Scientist: The target is large ribosomal subunit protein bL17 from Chloroflexota: MRHRREGYKLGRDKEQREALYRGLMISLIEHRKIKTTITKCKAIQPYIESLITLGRIDNPHNRRMALSRLASKDAMRALFAFAPEQFKDRSSGYTRITKLGPRIGDGAEMAIIELL

The starting nanobody is: EVQLVESGGGVVQPGGSLRLSCAASGFKFRIYYMYWYRQAAGIERELIASITIFGRATYVDSVKGRFTISRDNSENTMYLQMNSLRAEDTGLYYCAKAKDLRLSGLISPPLDDLVWGQGTLVTVSS

Modelled complex:
């Protein structure tokens, strides 16, 4: 088992992490709040906030950049539908993380990340 | 001005079908969850189906397998296909959305947080 840890780090950990974060961001855009571990909430927070900053200015270049990061046309379209109006009076602080405490079973610290 | 206009109601025999529409205007339809509620005489409005901004549907048990909610974001329209209609499906059918985006994203929202259409009447009788 442990002798395969290095094989998993030959690019796969990075690609798997990027795919995980992408899925979490798409879910956050769809549901406007998601529950997951606090570690994952903190990990995606700078990425979703960077996307929202990008989405505040709707033009073809920014749409292409957001689509590249999200790999979802529906999520990209939703981003540019809400961000210019919802966050027009903000330049930061587009999300909030609220701690929920440990979950039953493995005791992982859970939290909610939500769009403000 | 926010408007939700339901249509497609009518009188149908048991076992029949109807397709309801909800035409939306005055807000960015594609970023709001949408809902169908119904109200029989003397009863509070009950949620029957909800749909996410990406089209994922949730139904109450009494309509699962018979009703299908859908949306067309390019037409700003939500639909409810109702099959195998029963007498207990008789009522006034409403489409709804959250009052603002901060309140959107719940499968079963509080009634006070919603904006409503005028409703369309469905009567199932022999």
């Amino acid at each position: 088992m442990r002798h395969r840890r290095e094989g998993y780090k030959l690019g796969r950990d990075k690609e798997q992490r990027e795919a995980l974060y992408r899925g979490l961001m798409i879910s956050l855009i769809e549901h406007r709040k998601i529950k997951t571990t606090i570690t994952k909430c903190k990990a995606i927070q700078p990425y979703i906030e960077s996307l929202i900053t990008l989405g505040r200015i709707d033009n073809p270049h920014n749409r292409r950049m957001a689509l590249s990061r999200l790999a979802s046309k529906d999520a990209m379209r939703a981003l540019f539908a809400f961000a210019p109006e919802q966050f027009k009076d903000r330049s930061s602080g587009y999300t909030r993380i609220t701690k929920l405490g440990p979950r039953i079973g493995d005791g992982a610290e859970m939290a909610i990340i939500e769009l403000l | 001005e926010v408007q939700l206009v339901e249509s497609g109601g009518g009188v149908v025999q048991p076992g029949g079908s109807l397709r309801l529409s909800c035409a939306a205007s005055g807000f960015k339809f594609r970023i709001y969850y949408m809902y169908w509620y119904r109200q029989a005489a003397g009863i509070e409005r009950e949620l029957i189906a909800s749909i996410t901004i990406f089209g994922r549907a949730t139904y109450v048990d009494s309509v699962k397998g018979r009703f299908t909610i859908s949306r067309d974001n390019s037409e700003n329209t939500m639909y409810l296909q109702m099959n195998s209609l029963r007498a207990e499906d008789t009522g006034l059918y409403y489409c709804a959305k959250a009052k603002d985006l901060r309140l959107s994203g719940l499968i079963s929202p509080p009634l006070d947080d919603l904006v409503w259409g005028q409703g369309t009447l469905v009567t199932v009788s022999s």

How does it sit?

Colleague: Numbering sequentially along each chain, the binder's CDR1 rests against target R77, A78, A81, F82 and E85 and hydrogen-bonds to H31. CDR2 surrounds target E30, and L101 in CDR3 meets target R32. The structures and binding changes are all a model's assessments of each interface, not measurements.

Scientist: Quick sanity check on R30S/I31V/Y33R/L106H: gain, loss, or wash?

Colleague: A predicted gain, so this becomes the parent. S30 gives up arginine's contacts with target R77 and A81. The smaller V31 leaves target A78 but adds a backbone hydrogen bond to R32. R33 keeps the bond to target H31, and H106 newly reaches target K33. No single mutation can take the credit.

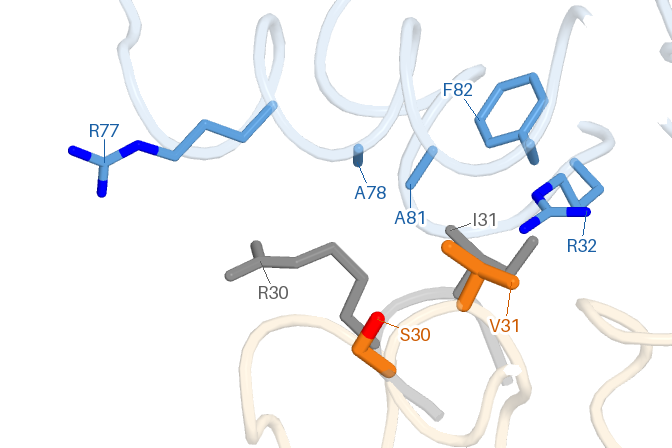
I31V and R30S near target R32, R77, A81 and F82, with old side chains gray, new ones orange and target residues blue. Only one of the repeated predictions is pictured each time, with dashes for its possible hydrogen bonds; only those that persist from model to model count as bonds in the text.

Scientist: Up, down, or flat: binding after V31I/I53F?

Colleague: Far down in the prediction, with no reliable placement. In the parent, V31 lies against target A81 and F82, and I53 against E30. Both side chains grow, so crowding is possible, though the starting design accommodates I31.

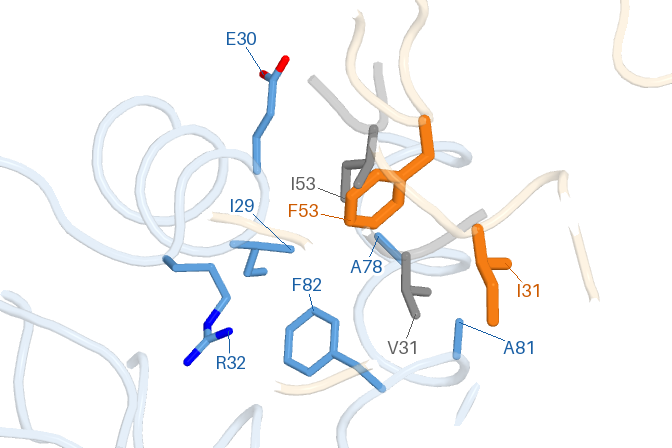
V31I and I53F near target E30, R32, A81 and F82.

Scientist: How does F54H/S104K alter recognition of the target?

Colleague: Predicted recognition worsens sharply, and the binder's position becomes uncertain. Polar histidine may suit target A75 and A78 less than F54 does. Lysine also puts a positive charge where S104 hydrogen-bonds to target R32, so either could contribute.

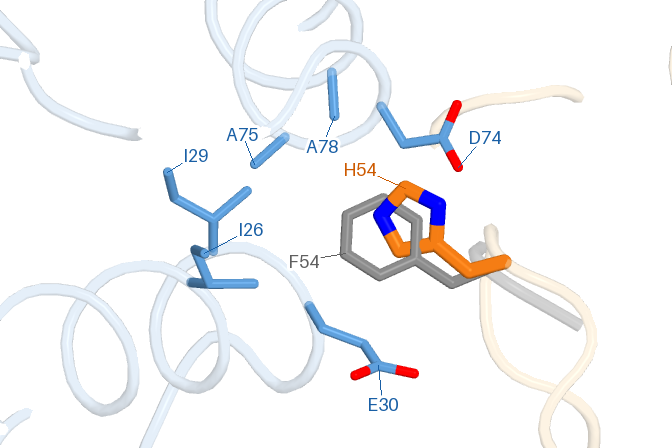
F54H laid onto the parent's pose, near target E30, D74, A75 and A78.

Scientist: Does R33T/F54M/R56E/L101A make it bind better?

Colleague: No, it is predicted to bind worse. E56 bonds to target H31 but replaces a salt bridge to E30 with a like charge. T33 loses target H31, and A101 loses leucine's packing against F82, E85 and Q86. Flexible M54 retains phenylalanine's contacts and adds target I26.

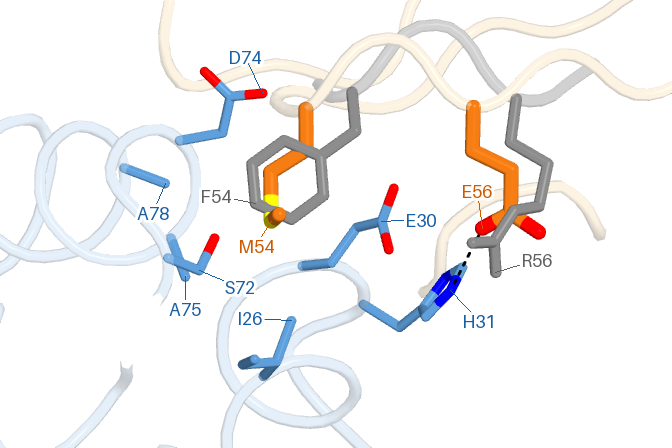
F54M and R56E near target I26, E30, H31 and A78.

Scientist: Would T52S/G105F hurt the binder's grip?

Colleague: Yes, the modelled grip weakens greatly. S52 holds target E30 as threonine does, and F105 reaches target K33. However, V31 loses its bond to target R32, and F54 and L101 lose some packing. Perhaps a ring in place of glycine disturbs the surrounding fit.

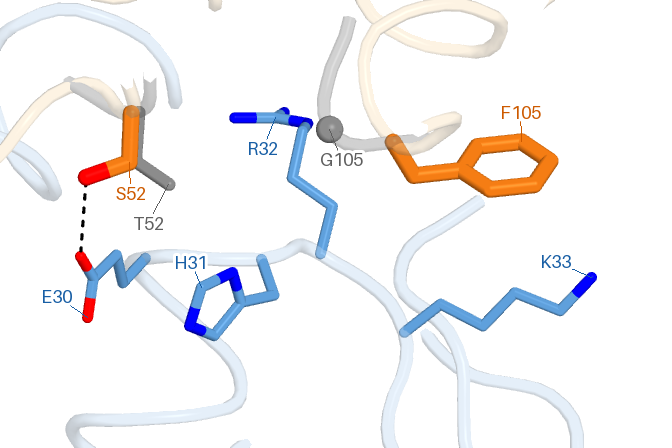
T52S and G105F near target E30, H31, R32 and K33.

Scientist: Would T52S/R56T outcompete the parent?

Colleague: No, it is expected to lose. S52 again preserves its contacts, while T56 offers target E30 a neutral hydrogen bond in place of arginine's salt bridge. The missing charge is the likelier cause.

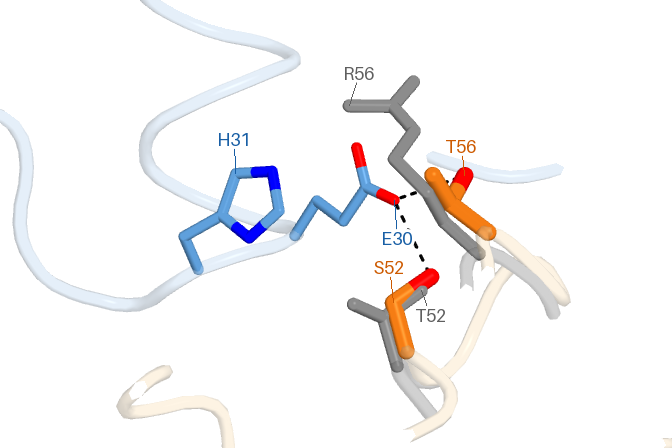
T52S and R56T near target E30 and H31.

Scientist: T52Y/H106W: gain, loss, or wash?

Colleague: A large predicted loss. Y52 touches target E30 without threonine's hydrogen bond, and W106 spreads from target K33 onto R32. Salt bridges appear elsewhere, but binder K28 and V31 lose their hydrogen bonds, suggesting that the bigger rings unsettle CDR1.

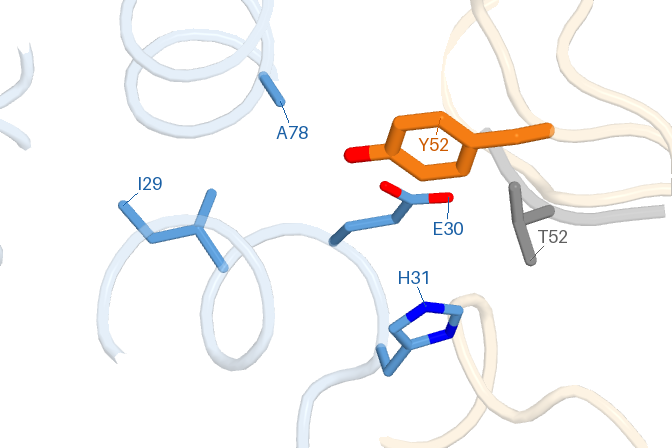
T52Y near target I29, E30, H31 and A78.

Scientist: Up, down, or flat after T52S/I107Y?

Colleague: Predicted binding goes up, and this design is the new parent. S52 keeps the bond to target E30. Where I107 has no lasting contact, tyrosine both rests against target H31 and hydrogen-bonds to it. That plausibly helps, although neither mutation appears alone.

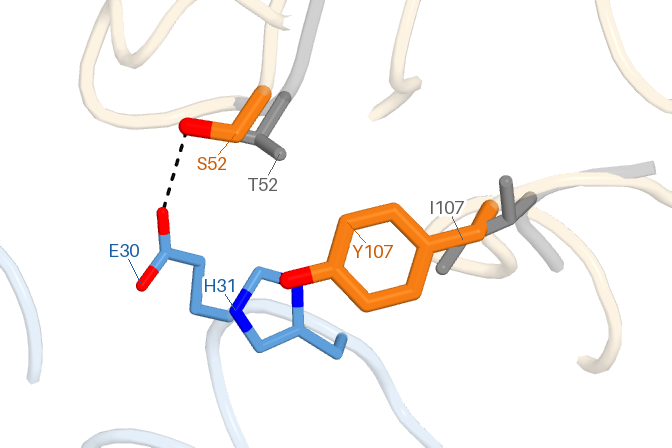
T52S and I107Y near target E30 and H31.

Scientist: How does V31F/F54I/R56N/L101Q alter recognition?

Colleague: It is predicted to worsen greatly, leaving no trustworthy pose. Judging from the parent, N56 forfeits the charge facing target E30, while the other mutations reshape side chains lying along the target from D74 to Q86. Their effects can't be separated.

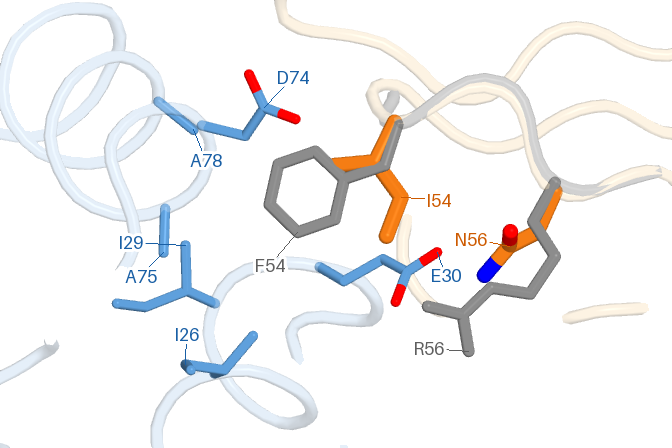
F54I and R56N laid onto the parent's pose, near target E30, D74, A75 and A78.

Scientist: Does I53W/R56Y improve binding?

Colleague: No, computed binding is much worse, and the arrangement is unresolved. Both parent residues meet target E30. Large aromatics may crowd that spot, and neither supplies a positive charge.

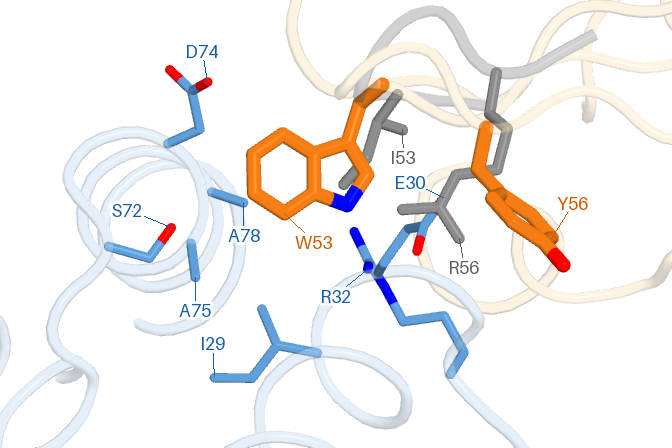
I53W and R56Y near target I29, E30, R32 and D74.

Scientist: Would R33K/F54I/G105Q/Y107F hurt the grip?

Colleague: Yes, the predicted grip weakens, and the binder shifts. Its K33 and F107 both lose target H31, consistent with a need for arginine's reach and tyrosine's hydroxyl. I54 loses target A78, while Q105, like glycine, only grazes the surface.

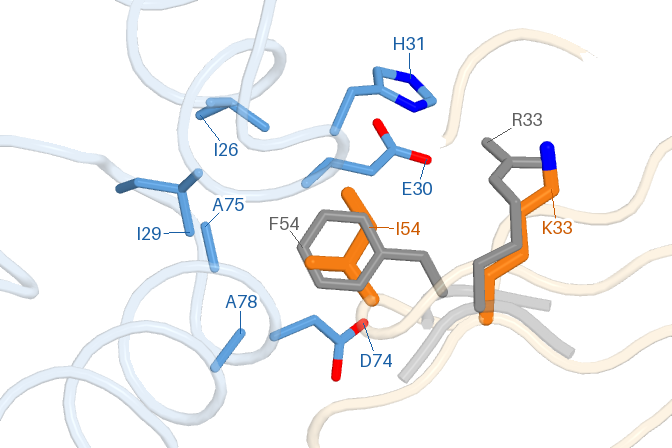
F54I and R33K near target E30, H31, A75 and A78.

Scientist: Would K28N/R33L/F54Y/G105M outcompete the parent?

Colleague: No, it is predicted to lose heavily, without a dependable pose to explain why. Shorter N28 might miss the backbone of target A81, and L33's side chain cannot hydrogen-bond to H31. Y54 and M105 add bulk close to the target.

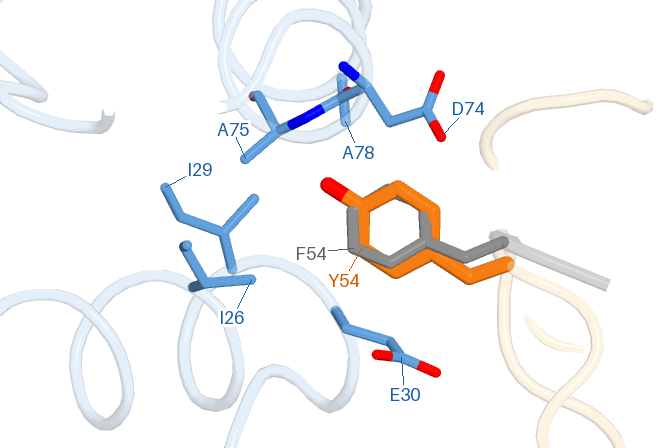
F54Y near target I26, E30, D74, A75 and A78.

Scientist: Quick check on R56Y/L101T/G105R/H106E: gain, loss, or wash?

Colleague: A large computed loss, with no clear docking position. The salt bridge to target E30 is no longer possible, T101 offers E85 and Q86 less surface, and R105 could repel target R32. What E106 does near target K33 is unknown.

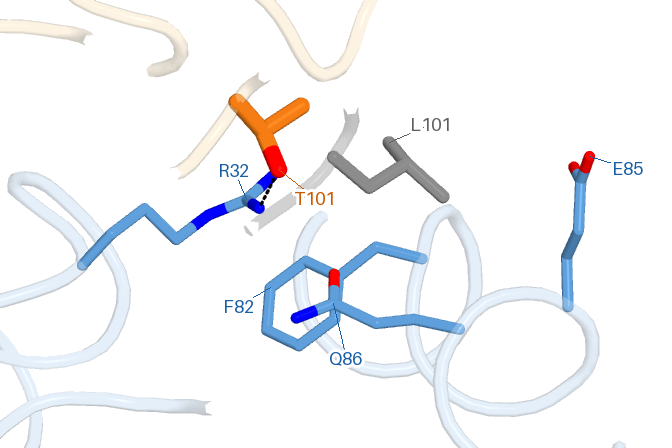
L101T near target R32, F82, E85 and Q86.

Scientist: Binding after R56S/S104E/G105A/Y107L: up, down, or flat?

Colleague: Far down, as modelled. S56 reduces the salt bridge with target E30 to a hydrogen bond, and L107 loses H31. E104 merely brushes target R32 despite the opposite charge, and A105 finds no steady partner. Binder L101 also loses its backbone bond.

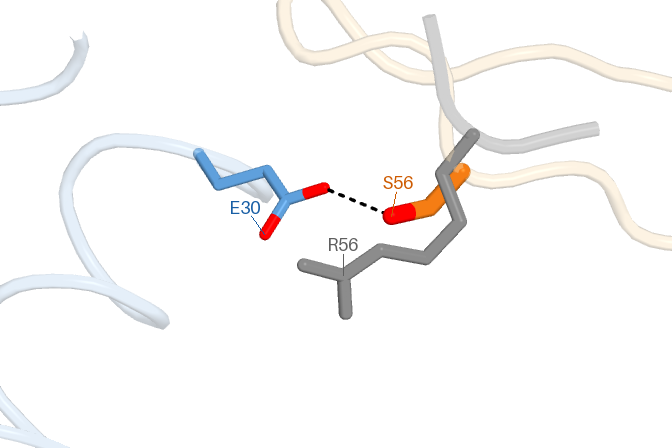
R56S beside target E30.

Scientist: How does R33S/S52N alter recognition?

Colleague: Predicted recognition is far worse. N52 maintains the contacts with target E30, but S33 loses H31. Binder Y107 also stops packing against H31, and S104 releases target R32, so R33 may help organise this patch.

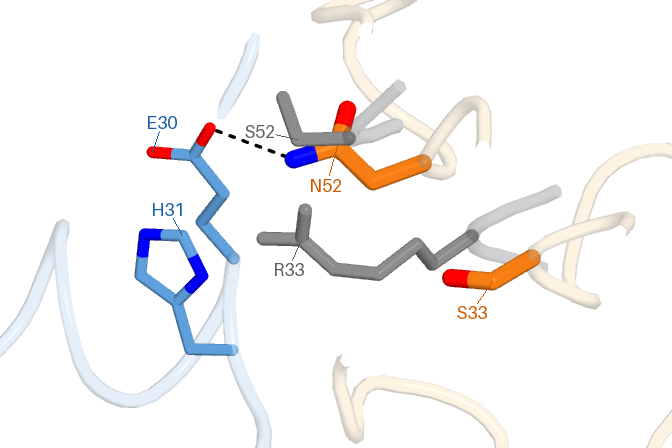
S52N and R33S near target E30 and H31.

Scientist: Does K99I/S104A make it bind better?

Colleague: Yes, predicted binding rises, and both mutations stay. Neither lysine nor isoleucine at 99 steadily touches the target, and A104 gives up serine's hydrogen bond to target R32. The contacts don't explain this gain.

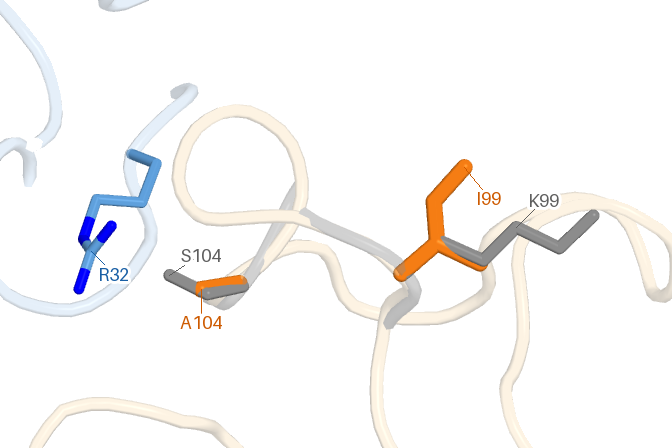
S104A and K99I, shown with target R32.

Scientist: Which design is best overall?

Colleague: That last one, with a confidently modelled interface and far better predicted binding than the start. It carries R30S/I31V/Y33R/T52S/K99I/S104A/L106H/I107Y: EVQLVESGGGVVQPGGSLRLSCAASGFKFSVYRMYWYRQAAGIERELIASISIFGRATYVDSVKGRFTISRDNSENTMYLQMNSLRAEDTGLYYCAKAIDLRLAGHYSPPLDDLVWGQGTLVTVSS

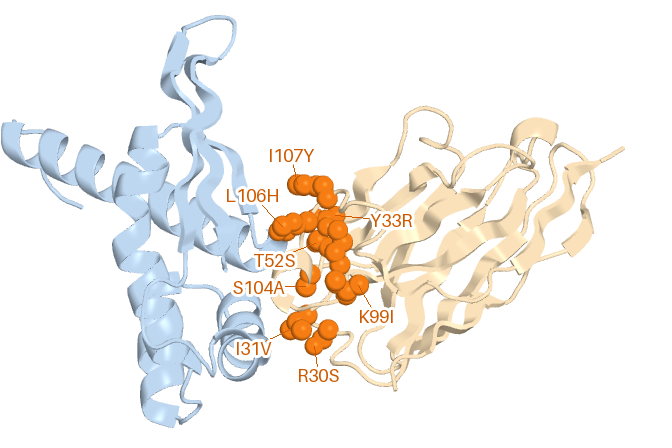
The whole final complex, with the target pale blue, the binder pale orange and side chains that differ from the start as orange spheres.

Scientist: So what does this target want from a binder?

Colleague: The predictions favor a close fit around target E30 through K33. E30 takes a positive R56, a small hydroxyl side chain at 52 and packing from I53. Target H31 pairs with the long, polar R33 and aromatic Y107. Target R32 bonds to the backbones of V31 and L101, and target K33 meets H106.

Along the target's helices, they favor hydrophobic binder residues: F54 against A75 and A78, compact V31 against A81 and F82, and L101 against E85 and Q86. Binder K28 adds a bond to the backbone of A81.

They disfavor designs that replace the arginine at 33 or 56, substitute F54 or G105, or put large aromatics at 31, 52 or 53. Those mutations all come in combinations, so each preference remains an inference.